Biochemist: The target is the bacterial large ribosomal subunit protein uL24: MKIKTGDNVKVLTGKDHGKTGKVTQTLFHEQKQRWFVVVEGLNAMKRHMKPRQRGEKGQVLELSRPVDASNVMVIDPSSKKPTRVGYKKEGSTKKRIAKVSGEYLD

The starting binder is a nanobody, numbered sequentially along its chain, as is the target: EVQLVESGGGLVQPGGSLTLSCAASGSIFYINLMAWYRQAPGKKRELVAGIWSTGKTIYADSVKGRFTISRDNAKNSVYLQMNSLRAEDTAVYYCAVVTYFDGFEFHWGQGTLVTVSS

Where do they meet?

Structural biologist: Mostly on the target's strands. The complexes are computer models, so structures and outcomes alike are predicted rather than measured. In the binder's CDR1, Phe29 and Tyr30 cover a largely hydrophobic target patch around Leu27, Phe36, Val38 and Pro66. CDR2 reaches target Thr24 and Glu62, while the aromatic residues of CDR3 spread across target His29, Met49, Leu61, Leu63, Arg65 and their neighbours. Each round alters the template, the best design so far.

Biochemist: How does p.Phe106Thr fare compared with the starting template?

Structural biologist: It is predicted to fare about equally, so the template stays. In CDR3, Phe106 rests on target Met49 and Leu61, and its backbone hydrogen-bonds to target Arg52. Threonine only grazes Met49, but binder Trp52 and Val98 pick up Leu61 and Met49 respectively, which may compensate.

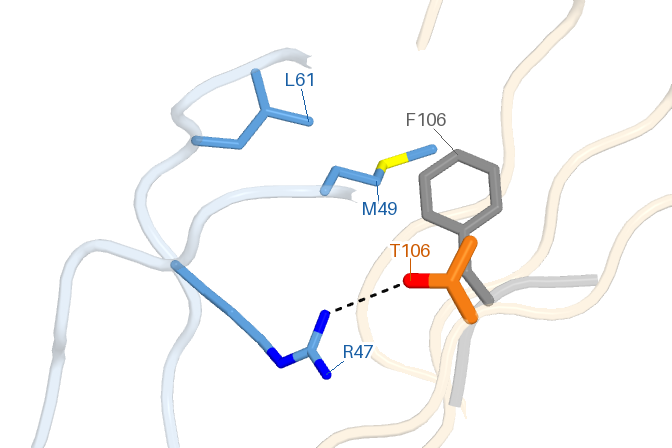
The p.Phe106Thr replacement, with the old side chain gray, the new one orange, and target Arg47, Met49 and Leu61 blue. Only one of the repeated predictions is pictured each time, with dashes for its possible hydrogen bonds; the description keeps to bonds found in a majority of the models.

Biochemist: If the template acquires p.Tyr30Ile, which way does binding move?

Structural biologist: Downward, in the prediction. Tyr30 lies against target Leu27, Val38 and Pro66, and the isoleucine variant cannot be placed reliably. Hydrophobicity alone seems insufficient here.

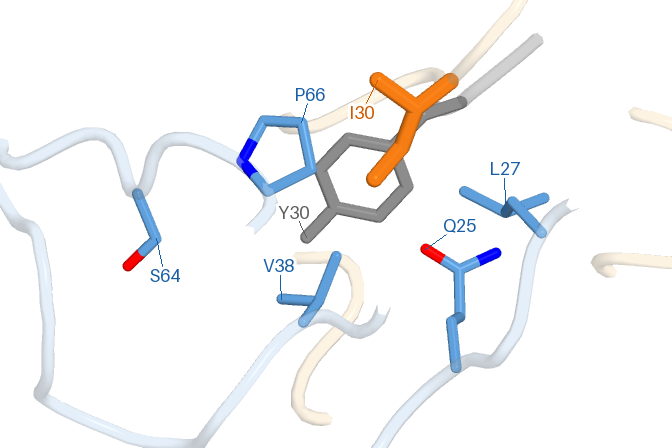
The p.Tyr30Ile replacement with target Leu27, Val38 and Pro66.

Biochemist: What do p.Phe29Met and p.Asp102Ser together do to the interaction?

Structural biologist: They are predicted to loosen it. Phe29 nestles among target Leu27, Phe28, His29, Phe36 and Pro66, whereas CDR3's Asp102 merely brushes target His29 and Gln31. The variant's position is uncertain. Losing the ring is a plausible cause, but this round cannot separate the replacements.

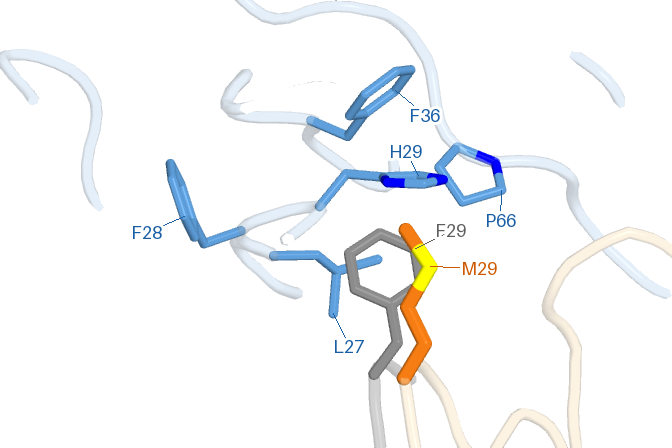
The p.Phe29Met replacement with target Leu27, Phe28, His29 and Phe36.

Biochemist: How does p.Phe106Tyr compare with the template?

Structural biologist: It fares about equally in the models and is not kept. Tyrosine holds on to target Met49 but gives up Leu61 and Arg52, suggesting that those target contacts add little from this position.

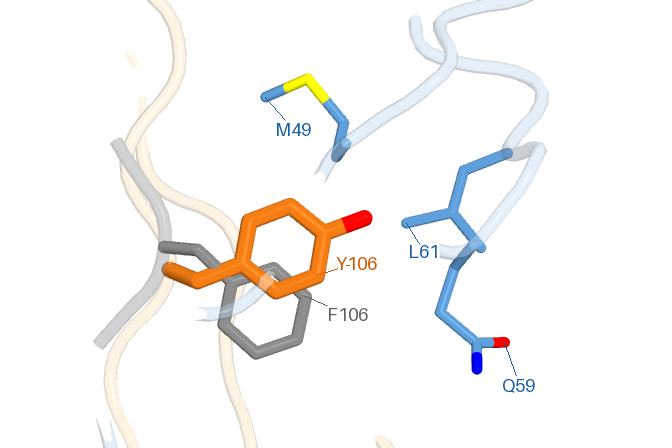
The p.Phe106Tyr replacement with target Met49, Gln59 and Leu61.

Biochemist: Suppose the template takes p.Tyr30Leu and p.Asp102Glu. Where does binding go?

Structural biologist: Probably nowhere; predicted binding stays flat, and the template stands. Leucine covers target Leu27, Val38 and Pro66 as tyrosine does. Binder Glu102 finds no lasting partner, and binder Asn32 loses a hydrogen bond to target Ser64. Leucine may fit better than isoleucine because it branches farther from the backbone.

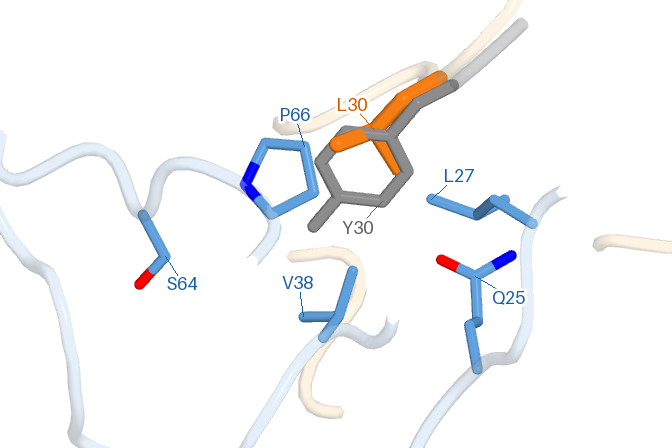
The p.Tyr30Leu replacement with target Leu27, Val38 and Pro66.

Biochemist: Say what p.Lys56Asn with p.Tyr100Glu does to the interaction.

Structural biologist: The pair loosens the modelled interaction. Lys56 in CDR2 forms a salt bridge with target Glu62, and Tyr100 in CDR3 leans on target Arg65 and Pro66. The variant has no dependable structure, so the cost could come from the lost positive charge, the swap of a ring for an acid, or both.

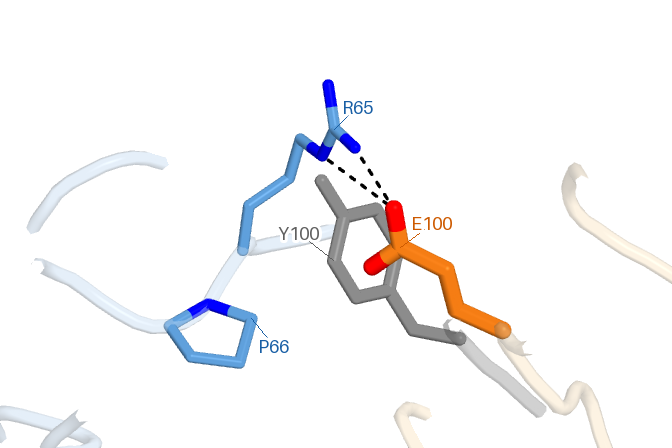
The p.Tyr100Glu replacement with target Arg65 and Pro66.

Biochemist: How does p.Asp102Glu fare alone?

Structural biologist: About equally, by prediction, so it is not adopted. Aspartate skims target His29 and Gln31, and glutamate makes no persistent contact. That fits a peripheral position where either acid serves.

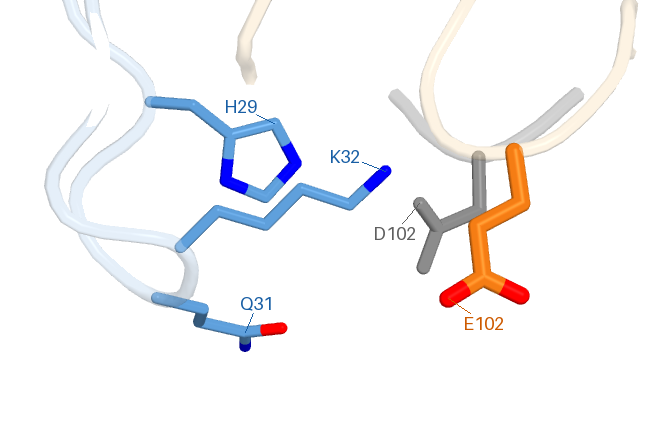
The p.Asp102Glu replacement with target His29, Gln31 and Lys32.

Biochemist: Which direction would binding take with p.Phe104Tyr?

Structural biologist: It is expected to stay level, leaving the template unchanged. CDR3's Phe104 touches target Met45, Arg47, Leu63, Ser64 and Arg65. Tyrosine keeps Arg47 and Leu63 and hydrogen-bonds to the Ser64 backbone, apparently an even trade of packing for a polar contact.

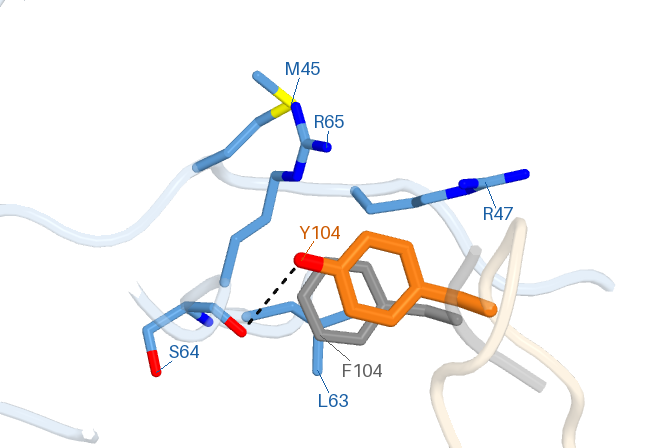
The p.Phe104Tyr replacement with target Met45, Arg47, Leu63, Ser64 and Arg65.

Biochemist: What do p.Phe29Thr and p.Asn32Val do to the interaction?

Structural biologist: They loosen it in the prediction, with no trustworthy placement of the binder. Threonine is probably too small to span Phe29's patch. Binder Asn32, also in CDR1, touches target Leu63 and hydrogen-bonds to target Ser64, which valine's side chain cannot do. Either replacement could be responsible.

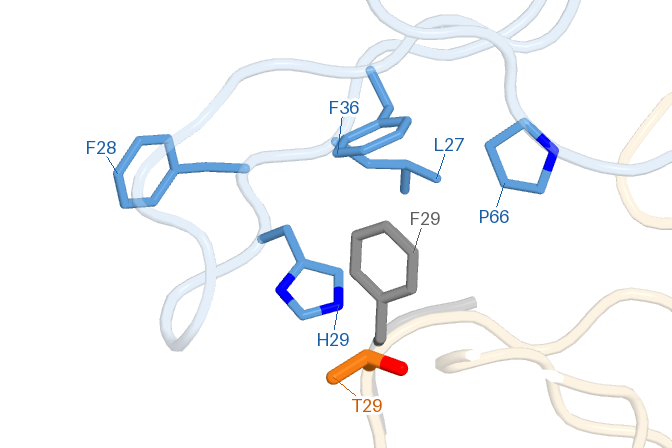
The p.Phe29Thr replacement with target Leu27, Phe28, His29 and Phe36.

Biochemist: How does p.Tyr30Arg fare against the target?

Structural biologist: It is predicted to fare worse than the template. No clear binding arrangement emerges, but a charged group is presumably a poor substitute for a ring lying on target Leu27, Val38 and Pro66.

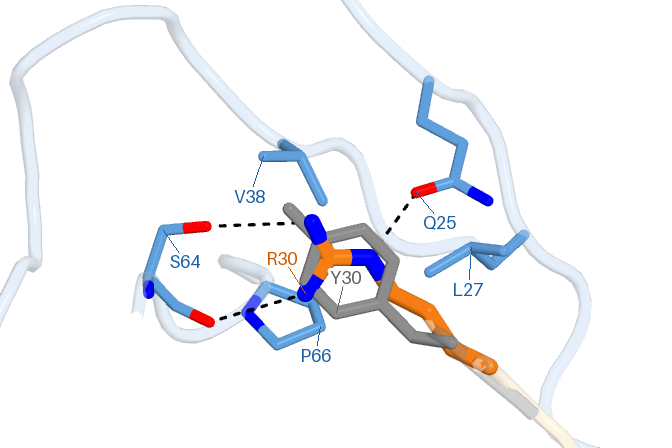
The p.Tyr30Arg replacement with target Leu27, Val38 and Pro66.

Biochemist: If the template acquires p.Asn32Pro, where does binding move?

Structural biologist: Upward, by prediction, and this becomes the template. Proline gives up asparagine's hydrogen bonds to target Ser64 and hardly reaches target Leu63. Elsewhere, binder Leu33, Tyr37 and Trp52 gain contacts with target Leu63, Met49 and Leu61 respectively, while binder Lys56 loses its salt bridge and binder Val98 leaves Leu63. Proline may constrain CDR1 in a shape that helps other residues pack.

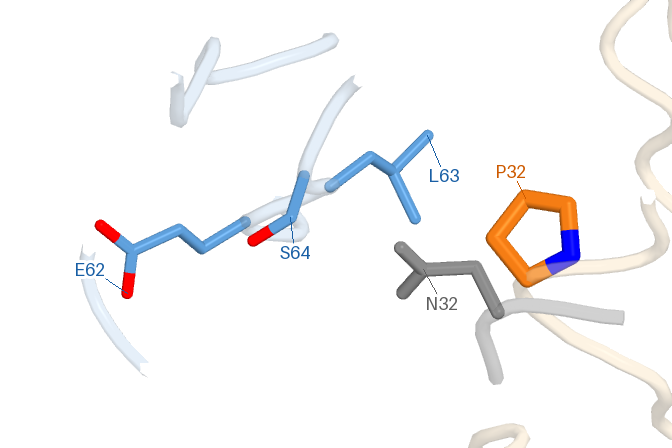
The p.Asn32Pro replacement with target Glu62, Leu63 and Ser64.

Biochemist: Say what p.Phe29Trp and p.Trp52Thr do to the interaction.

Structural biologist: They are predicted to tighten it, and both are carried forward. Trp29 keeps phenylalanine's contacts and adds a hydrogen bond to the backbone of target Phe28. In CDR2, Thr52 only skims target Glu62 and Leu63, giving up tryptophan's contact with target Leu61 and its bond to the Glu62 backbone. Binder Tyr30 gains a hydrogen bond to the backbone of target Ser64, binder Leu33 takes over from Tyr37 on target Met49, and binder Asp102 loses a salt bridge with target Lys32. The larger ring at 29 looks well suited, but neither replacement can be credited alone.

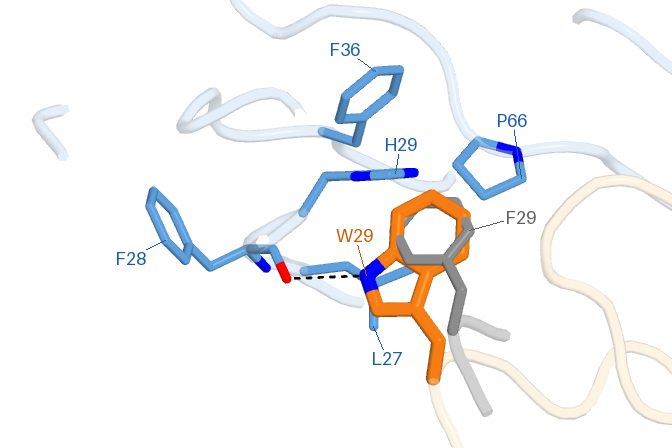
The p.Phe29Trp replacement with target Leu27, Phe28, His29 and Phe36.

Biochemist: How does p.Tyr30Glu compare with this template?

Structural biologist: It fares far worse in the prediction. Tyr30 now touches target Gln25, Leu27, Val38, Ser64 and Pro66. Glutamate still reaches the nonpolar ones but loses Gln25 and Ser64, including the backbone hydrogen bond. Shielding its charge from water there is probably costly.

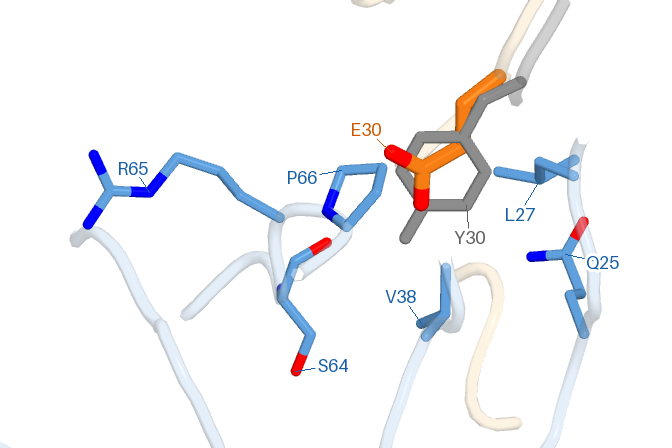
The p.Tyr30Glu replacement with target Gln25, Leu27, Val38, Ser64 and Pro66.

Biochemist: Which way would binding move if the current template took p.Phe106Thr?

Structural biologist: Upward, according to the models, so Thr106 joins the template. By now Phe106 contacts only target Met49, and threonine just brushes target Arg47. The contacts do not explain the gain. The same replacement is neutral in the starting design, so its effect appears to depend on the rest of the binder.

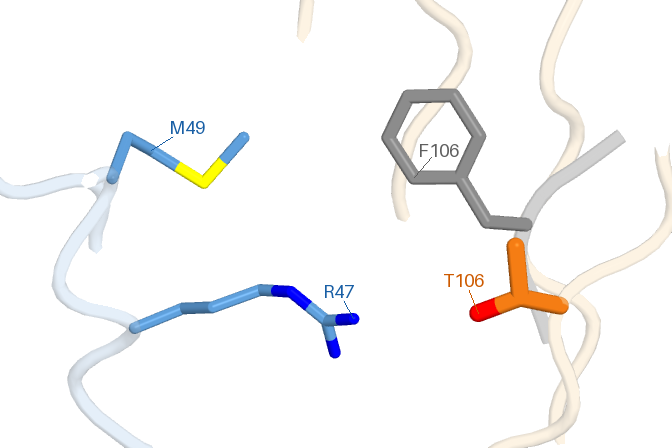
The p.Phe106Thr replacement with target Arg47 and Met49.

Biochemist: What does p.Phe101Tyr do to the interaction?

Structural biologist: Nothing notable; the predicted interaction holds, and the template keeps Phe101. This CDR3 ring sits against target His29 and Gln31. Tyrosine stays on His29 and hydrogen-bonds to Gln31, perhaps gaining little over bonding to water.

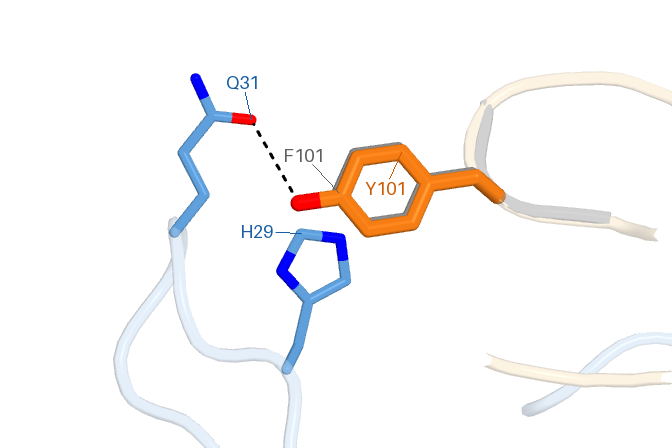
The p.Phe101Tyr replacement with target His29 and Gln31.

Biochemist: How does p.Tyr30Lys fare?

Structural biologist: Far worse than the template, by prediction. Lysine stretches over target Leu27, Val38 and Pro66 and hydrogen-bonds to target Gln25, but loses tyrosine's bond to target Ser64. Binder Thr54 leaves target Thr24 and Glu40, though binder Asp102 regains its salt bridge. Charge of either sign seems unwelcome at position 30.

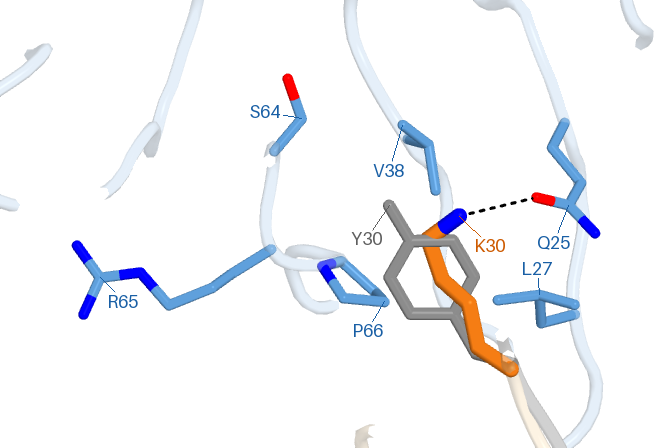
The p.Tyr30Lys replacement with target Gln25, Leu27, Val38, Ser64 and Pro66.

Biochemist: Suppose the template acquires p.Trp29Phe and p.Tyr30Arg. Where does binding go?

Structural biologist: Sharply downward, in the prediction. Phe29 loses tryptophan's hydrogen bond to target Phe28 and its contact with target Pro66, and binder Thr54 leaves target Glu40. Arg30 covers the nonpolar patch and hydrogen-bonds to target Gln25 and the Ser64 backbone, so keeping that backbone bond does not rescue this pair. The effects are not separated here, although arginine alone is also unfavorable in the starting design.

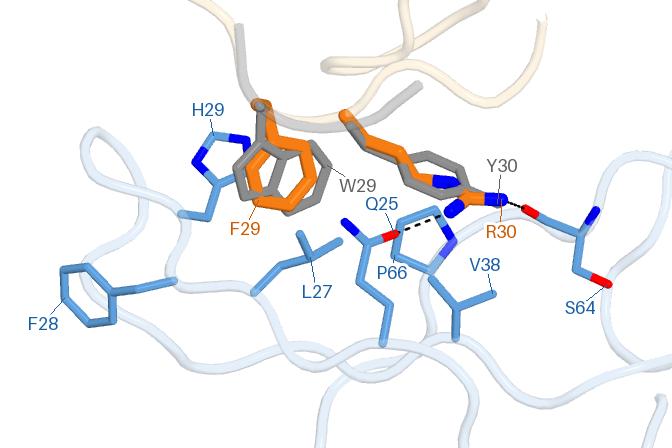
The p.Trp29Phe and p.Tyr30Arg replacements with target Gln25, Leu27, Phe28, Ser64 and Pro66.

Biochemist: Say what p.Tyr30Phe with p.Phe104Asn does to the interaction.

Structural biologist: The pair is predicted to loosen it. Phe30 retains most of tyrosine's packing but, lacking the hydroxyl, loses target Ser64. Asn104 makes no stable contact where phenylalanine covers target Met45, Leu63 and Arg65, although binder Leu33 gains target Arg47. Either loss could account for the drop.

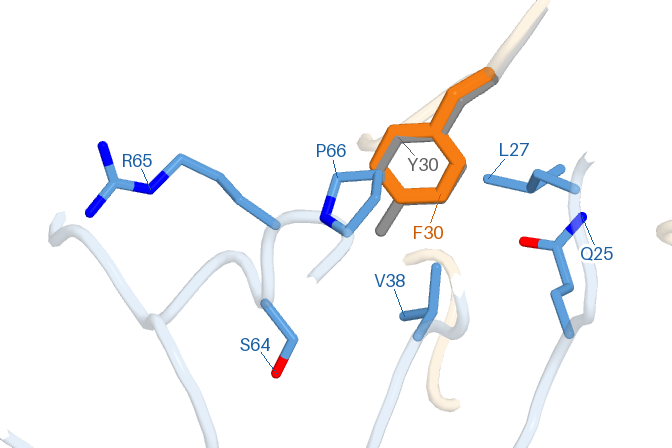
The p.Tyr30Phe replacement with target Gln25, Leu27, Val38, Ser64 and Pro66.

Biochemist: Which design is best overall?

Structural biologist: The template carrying p.Phe29Trp, p.Asn32Pro, p.Trp52Thr and p.Phe106Thr. It is predicted to bind far better than the start, with a confidently modelled interface. Its sequence is: EVQLVESGGGLVQPGGSLTLSCAASGSIWYIPLMAWYRQAPGKKRELVAGITSTGKTIYADSVKGRFTISRDNAKNSVYLQMNSLRAEDTAVYYCAVVTYFDGFETHWGQGTLVTVSS

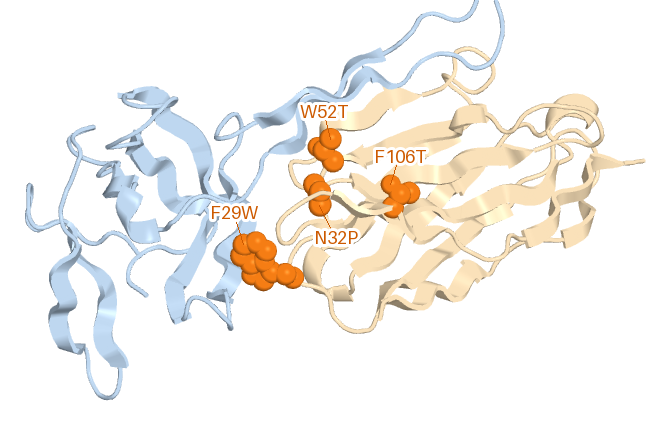
The whole final complex, with the target pale blue, the binder pale orange, and side chains that differ from the start as orange spheres.

Biochemist: What does this target want from a binder?

Structural biologist: The predictions favor CDR1 aromatics that cover the target patch of Leu27, Phe36, Val38 and Pro66 while hydrogen-bonding to nearby backbone: binder Trp29 to target Phe28, and binder Tyr30 to target Ser64. Leucine at 30 is tolerated in the starting background. They also favor proline at binder position 32 and, in the later background, threonine at 106, though neither makes much contact. Threonine at 52 is supported only alongside Trp29.

Around that core, binder Tyr100, Phe101 and Phe104 lay rings on target Pro66, His29 and Leu63 respectively, with tyrosine an even substitute at 101 or 104. Hydrophobic binder residues Leu33, Leu47 and Ile58 cover target Met49, Leu61 and Leu63, although no round varies them.

Above all, the predictions argue against charge at binder position 30, and they disfavor isoleucine there too. On the weaker evidence of paired replacements, they also discourage giving up the rings at 29, 100 and 104.